# Nanobody substitutions against a bacterial HTH cro/C1-type domain-containing protein

The target is a bacterial HTH cro/C1-type domain-containing protein.

Target sequence: MYERIRNMREDMDMTQSQIAEHLNIHQTTYSDYEIGKLNIPVQVLGKIADLFGTSIDYLVNRTDVKKPYPRRK

Starting nanobody, numbered sequentially like the target: QVQLQESGGGLVQAGGSLRLSCAASGSDISQNLMGWYRQAPGKEREFVAAISYTGITIYADSVKGRFTISRDNAKNTVYLQMNSLKPEDTAVYYCAVLVVVGGPSIYWGQGTQVTVSS

Predicted complex (target, then binder):
Amino acid sequence: MYERIRNMREDMDMTQSQIAEHLNIHQTTYSDYEIGKLNIPVQVLGKIADLFGTSIDYLVNRTDVKKPYPRRK
Amino acid sequence: QVQLQESGGGLVQAGGSLRLSCAASGSDISQNLMGWYRQAPGKEREFVAAISYTGITIYADSVKGRFTISRDNAKNTVYLQMNSLKPEDTAVYYCAVLVVVGGPSIYWGQGTQVTVSS
């Protein structure tokens, strides 16, 4: 269950289809990611973290710190 | 605490263009997802566009191809270029930031009126 991903998307009033389009996947695949029916590939988690300005660790509940780590340029 | 000030709104004829600016103060927004929203009289506020700190953009279907969101982190500012404006784009436009530190909060600007006449 990826409650943090769903909550951040809903807080910004974005649809699953909008995020799925950015990720170049079907909306139903994205929906299955949010509810935990499918495991999220790490590369997709990275793209979601970059979109929301957070870390993979935050998204998967390994930290309560939302602030992202510095990124490579 | 971040404060957002929108500017650039006004009256424009259909088919015209406007560029909205959102200047942030009180905090650096360079690591935040930034967004534009709008609210027409008697309607719910709706999502227009967002831009991530890496420059990824997301648009509502109703504005794709006509609006462009951008950011200038050196100026702590976000922009919305609105082209091919239609009367249905008439609304108060709000800038927003998702605050990463201290919990999932959205900070809203005061809004700027955009009126598109036919």
């Amino acid at each position: 269950m990826y409650e943090r991903i769903r909550n951040m998307r809903e807080d910004m009033d974005m649809t699953q289809s909008q995020i799925a389009e950015h990720l170049n996947i079907h909306q139903t695949t994205y929906s299955d990611y949010e509810i935990g029916k499918l495991n999220i590939p790490v590369q997709v988690l990275g793209k979601i973290a970059d979109l929301f300005g957070t870390s993979i660790d935050y998204l998967v509940n390994r930290t309560d710190v939302k602030k992202p780590y510095p990124r490579r340029k | 605490q971040v404060q957002l000030q929108e500017s650039g709104g006004g009256l424009v004829q259909a088919g015209g263009s406007l560029r909205l600016s959102c200047a942030a103060s009180g905090s650096d927004i360079s690591q935040n997802l930034m967004g534009w929203y709008r609210q027409a009289p008697g309607k719910e506020r709706e999502f227009v566009a967002a831009i991530s700190y890496t420059g990824i953009t997301i648009y509502a279907d109703s504005v794709k191809g006509r609006f462009t969101i951008s950011r200038d982190n050196a100026k702590n500012t976000v922009y919305l270029q609105m082209n091919s404006l239609k009367p249905e784009d008439t609304a108060v436009y709000y800038c927003a930031v998702l605050v990463v530190v201290g919990g999932p909060s959205i900070y809203w600007g005061q809004g700027t009126q955009v009126t598109v006449s036919s």

All structures and binding effects described here are predicted by computation, not measured in a laboratory.

## CDR1 and CDR2 at the target's helices

The first mutant carries L33→V in the binder's CDR1, where leucine packs against target M12 and F52. It ranks lower than the starting design, which remains the working design. No reliable bound arrangement emerges, possibly because valine is too short to span these hydrophobic residues.

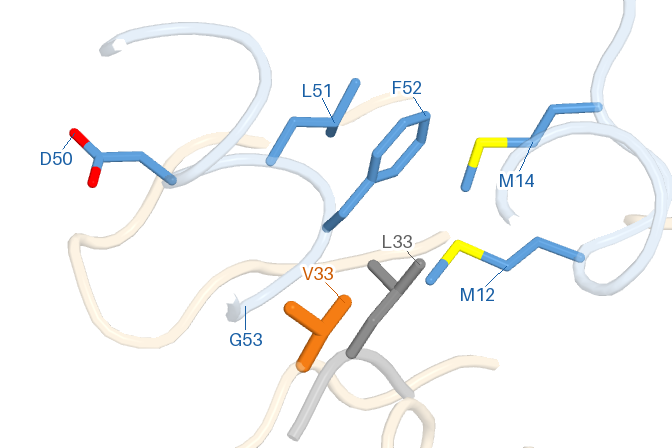
L33→V near target M12 and F52, with the old side chain gray, the new one orange and target residues blue. These views use one predicted model apiece and draw its polar contacts as dashes; the text follows the consensus of the predictions, so the two can differ.

I58→F and Y59→T come together in CDR2. I58 rests on target M14, Q18 and L51, while Y59 only grazes Q18. The ranking is essentially unchanged, and neither is kept. F58 adds contact with target H22, but binder K64 loses its salt bridge to target E21, so gains and losses may cancel.

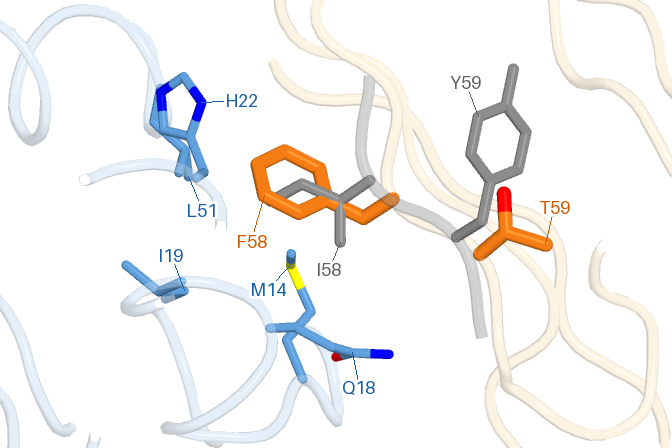
I58→F and Y59→T near target M14, Q18, H22 and L51.

## CDR3 at the target's loops

V100→W is paired with I106→V. V100 lies against target K66 and K67, and I106 against D11 and M12. The calculation favors this mutant, which becomes the working design. W100 adds a hydrogen bond to the target's G53 backbone and reaches P68, while V106 keeps isoleucine's partners. Binder L98 also gains target M8 and F52. Tryptophan's reach may help, although this pairing cannot separate the substitutions.

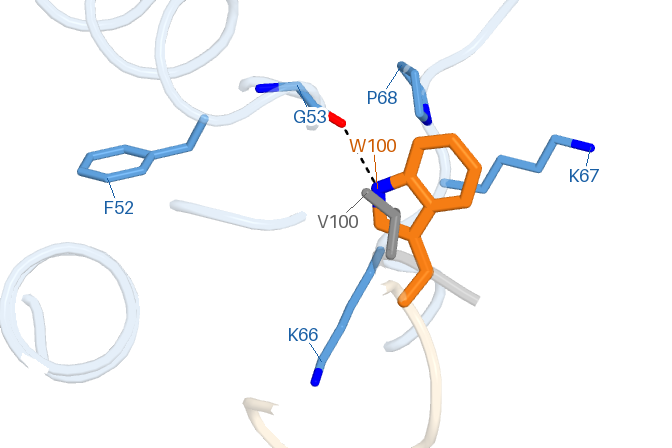
V100→W near target G53, K66, K67 and P68.

## The surface around target M12, L51 and F52

L33→V is now tested in the new working design, again replacing the leucine against target M12 and F52. The modelled interaction gets much weaker. Valine retains F52 but loses M12; binder Y53 also loses its hydrogen bond to target D50, and L98 loses M8. Leucine's length appears to help seat the neighboring loops.

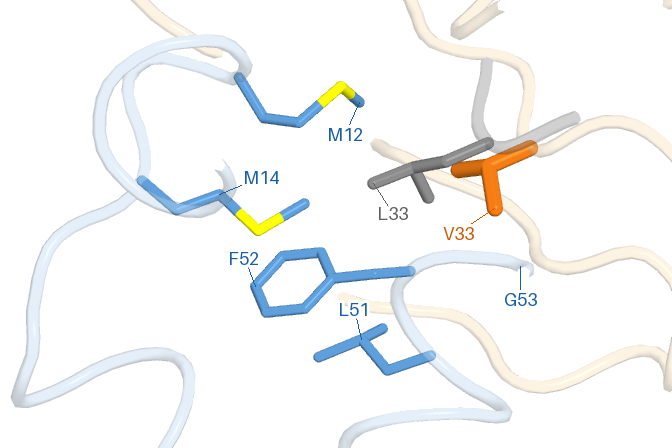
L33→V near target M12, L51 and F52.

The next mutant combines L33→Q, at the same M12 and F52 contact, with S52→K, where the binder's serine meets target L51. It ranks far lower and has no dependable docked structure. Both substitutions put long polar groups against hydrophobic surface, and either could be responsible.

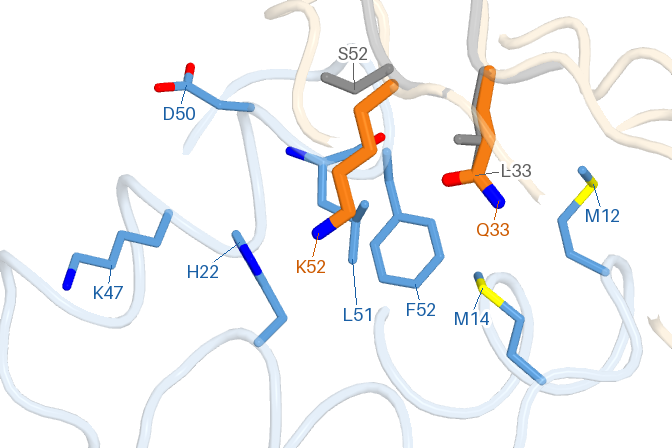
L33→Q and S52→K, overlaid on the earlier design's pose, near target M12, L51 and F52.

L33→F and I58→Y place aromatic rings where leucine meets target M12 and F52 and isoleucine meets M14, Q18 and L51. The pair is strongly disfavored, and its placement on the target is uncertain. Crowding at position 33 is plausible, since an earlier mutant tolerated a ring at 58, but tyrosine's hydroxyl could also interfere.

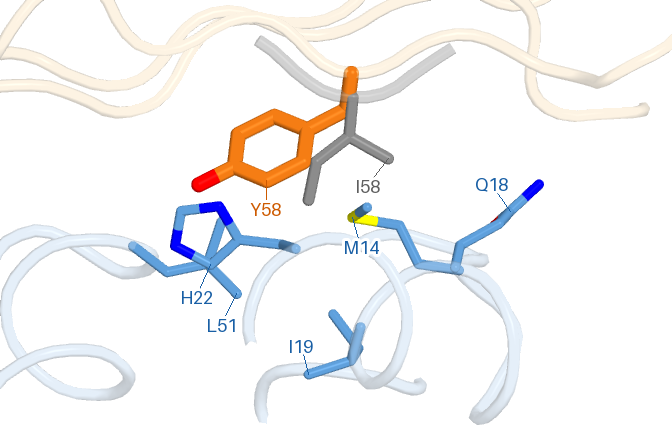
I58→Y near target M14, Q18, H22 and L51.

S52→A removes the hydroxyl from the binder serine beside target L51. This mutant ranks higher and becomes the working design. Alanine keeps the L51 contact, and binder T54 now touches target D50. A small nonpolar group probably suits the leucine surface and may let CDR2 settle closer.

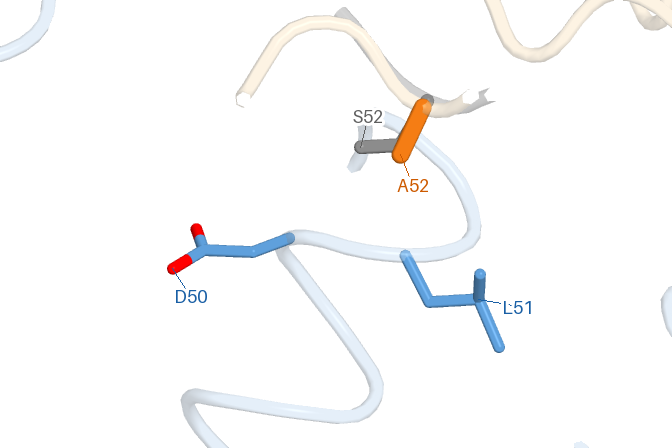
S52→A near target D50 and L51.

## CDR2 at target H22

I56→F enlarges the binder side chain resting on target H22. The modelled interaction weakens, so the substitution is dropped. Phenylalanine still contacts H22, and W100 gains packing against target G53; the contacts do not explain the decline.

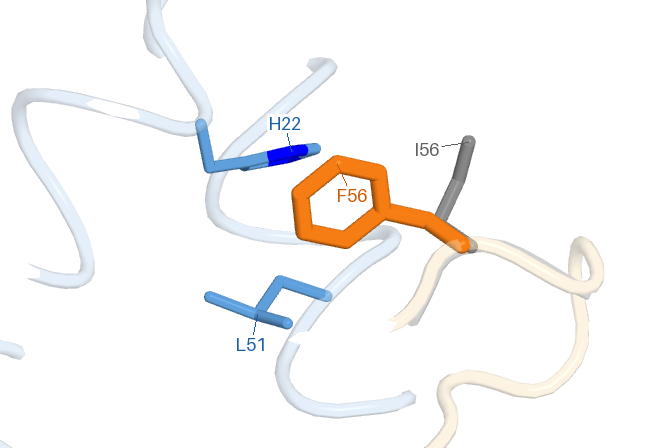
I56→F near target H22 and L51.

I56→D replaces the same isoleucine beside H22 with a short acidic residue. The calculation favors it, and D56 joins the working design. H22 remains its partner, with no new hydrogen bond evident. A carboxylate may complement the polar histidine, which can carry positive charge.

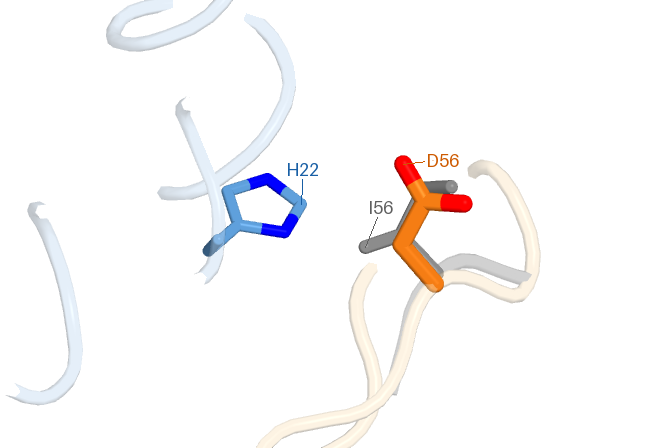
I56→D beside target H22.

## CDR3 and CDR1 around target G53 and K66–R71

G103→R adds a side chain at a CDR3 position with no consistent target contact. The mutant ranks far lower. Arginine only brushes target K66, while W100 loses K67 and P68 and instead meets the target's Y58. Losing glycine's flexibility, or bringing positive charge near the lysines, may displace the loop.

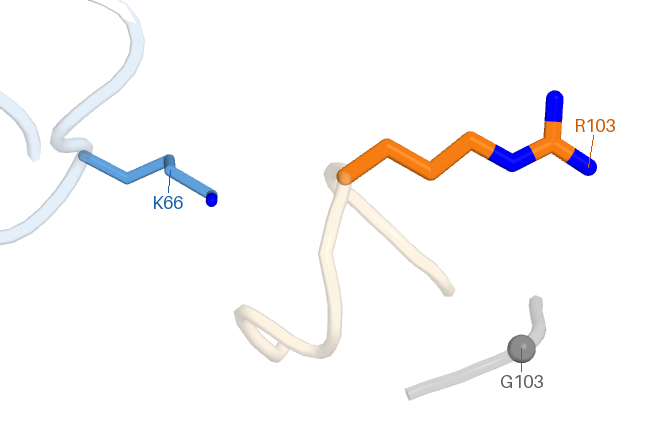
G103→R near target K66, with the old binder overlaid on the new pose.

W100→V restores the original residue in place of the tryptophan that bonds to target G53 and contacts K66, K67 and P68. The modelled interaction gets weaker. Valine keeps only K66, although binder V101 picks up K67. This isolated reversal supports a contribution from W100 to the earlier paired gain.

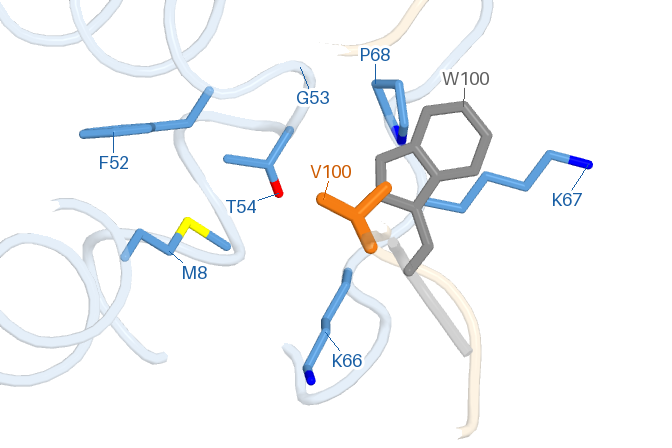
W100→V near target G53, K66, K67 and P68.

Q31→R changes a CDR1 glutamine that lightly touches target G53 and R71. The ranking hardly moves, and Q31 stays. Arginine lies against target P68 but also approaches R71, so charge repulsion may offset the added packing.

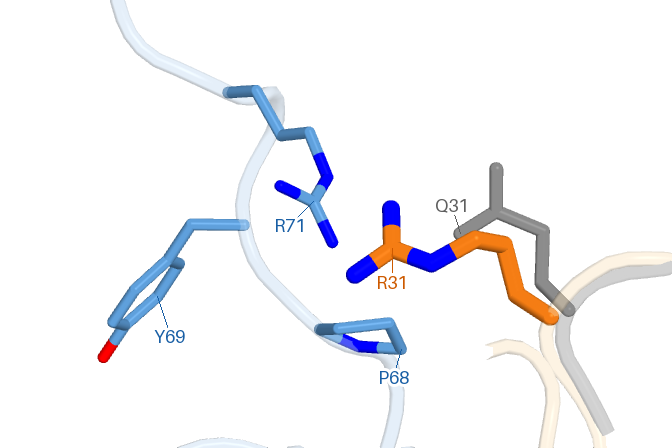
Q31→R near target P68, Y69 and R71.

W100→Q exchanges the ring that contacts target G53 and K66 through P68 for a flexible amide. The two designs rank about equally, and W100 is retained. Glutamine loses K66 but preserves the G53 backbone hydrogen bond and the packing on K67 and P68. Reach and a hydrogen-bond donor, both lacking in valine's side chain, seem more important than aromaticity.

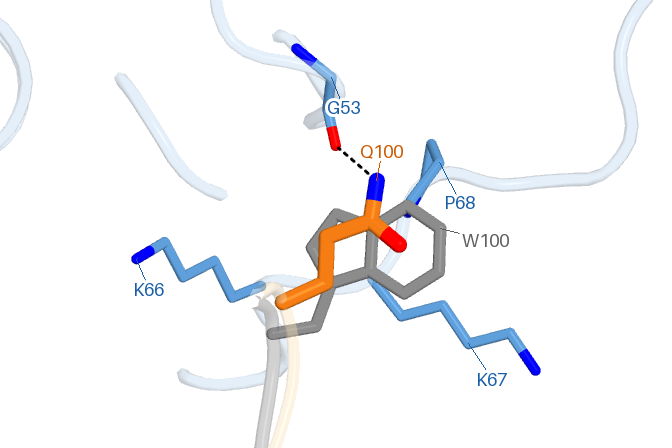
W100→Q near target G53, K66, K67 and P68.

L98→F alters the CDR3 leucine that spans target M8, M12 and F52. This mutant is disfavored. Phenylalanine keeps only M12, while binder L33 loses F52 and V106 loses D11 and M12. The rigid ring probably disrupts a closely fitted hydrophobic cluster.

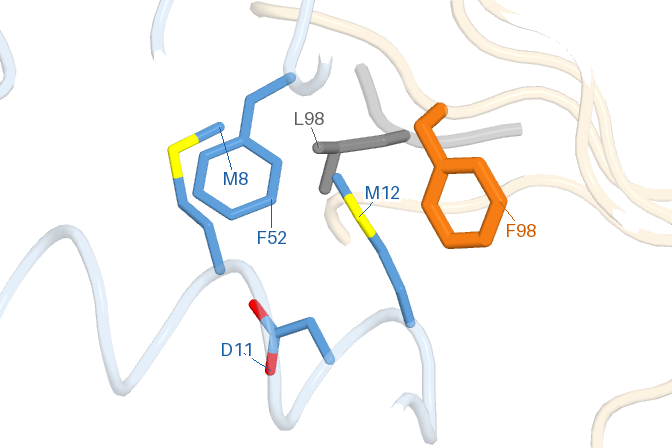
L98→F near target M8, D11, M12 and F52.

Q31→R and W100→V are next combined, replacing the glutamine near target G53 and R71 and the tryptophan at G53 and K66 through P68. The mutant ranks below the working design. R31 again meets P68 close to R71, V100 holds only K66, and binder Y53 loses R71. The single mutants point to valine as the likely cause, with arginine failing to compensate.

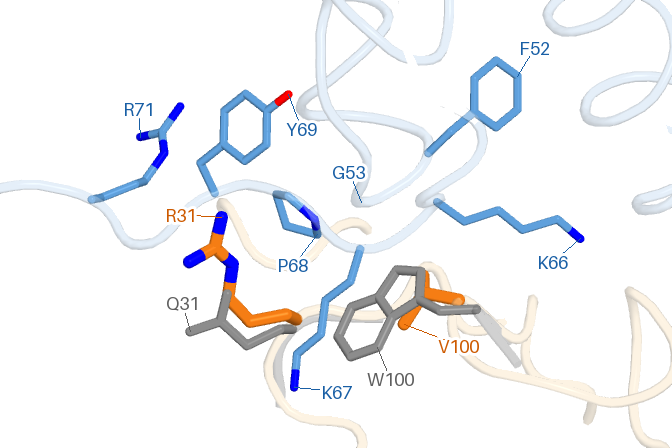
Q31→R and W100→V near target G53, K66, P68 and R71.

## The contacts with target H22, M12 and F52

D56→R reverses the charge of the binder residue against target H22. The modelled interaction becomes far weaker. Arginine contacts H22 and even hydrogen-bonds to its backbone, while binder F47 loses target D13. Taken with the isoleucine and phenylalanine results, this suggests a preference for a short acidic side chain that an added hydrogen bond cannot override.

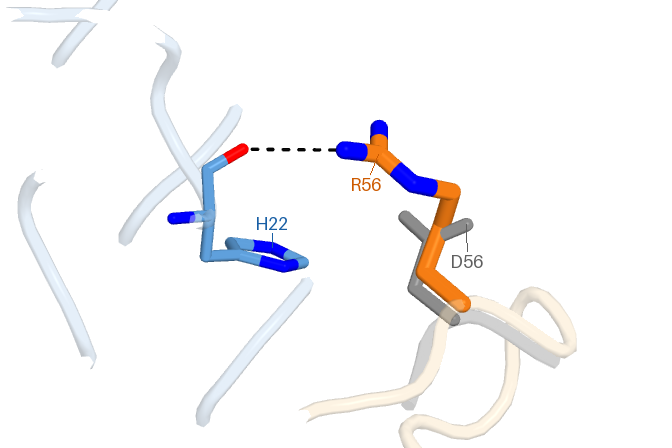
D56→R beside target H22.

L33→S shortens the leucine against target M12 and F52, while D56→E lengthens the acid beside H22. The calculation strongly disfavors the pair and yields no trustworthy bound structure. Losing leucine is the likelier cause, given the valine mutants, but glutamate's own effect is unresolved.

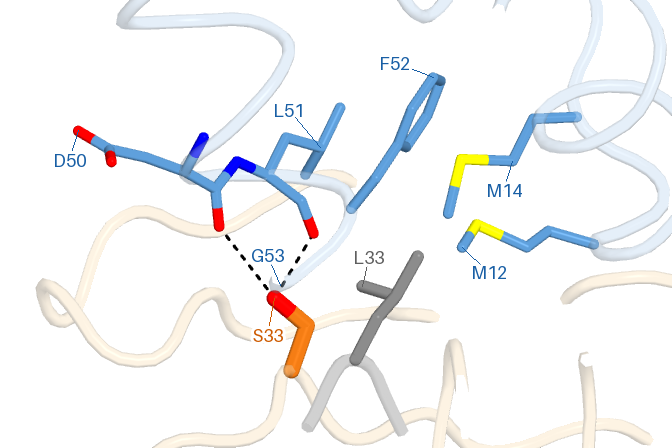
L33→S near target M12, L51 and F52.

## The resulting interface

The best design carries S52→A, I56→D, V100→W and I106→V. It ranks far above the starting nanobody, and its predicted interface is moderately confident.

Final sequence: QVQLQESGGGLVQAGGSLRLSCAASGSDISQNLMGWYRQAPGKEREFVAAIAYTGDTIYADSVKGRFTISRDNAKNTVYLQMNSLKPEDTAVYYCAVLVWVGGPSVYWGQGTQVTVSS

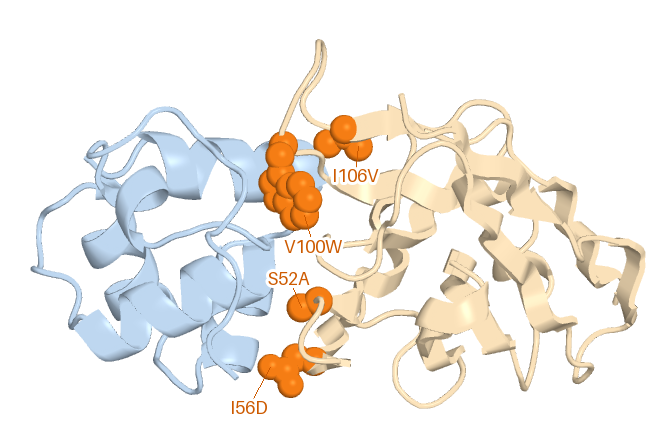
The final complex, with the target pale blue, the binder pale orange and side chains that differ from the start as orange spheres.

The predictions favor closely fitted aliphatic residues on the target's M8, M12 and F52 surface: leucine at binder positions 33 and 98, flanked by V106, whose own substitution was never isolated. They also favor a small nonpolar A52 against target L51, a short acidic D56 beside H22, and a long hydrogen-bond donor at position 100, tryptophan or glutamine, reaching the G53 backbone and P68.

Around these, binder F47 and I58 cover target M14 and Q18. Binder Y37 hydrogen-bonds to the M12 backbone, Y53 hydrogen-bonds to D50, and K64 pairs with E21; these three were never varied.

The calculations argue against replacing L33, introducing phenylalanine at 56 or 98, using valine at 100, and placing arginine at 56 or at the CDR3 glycine, G103.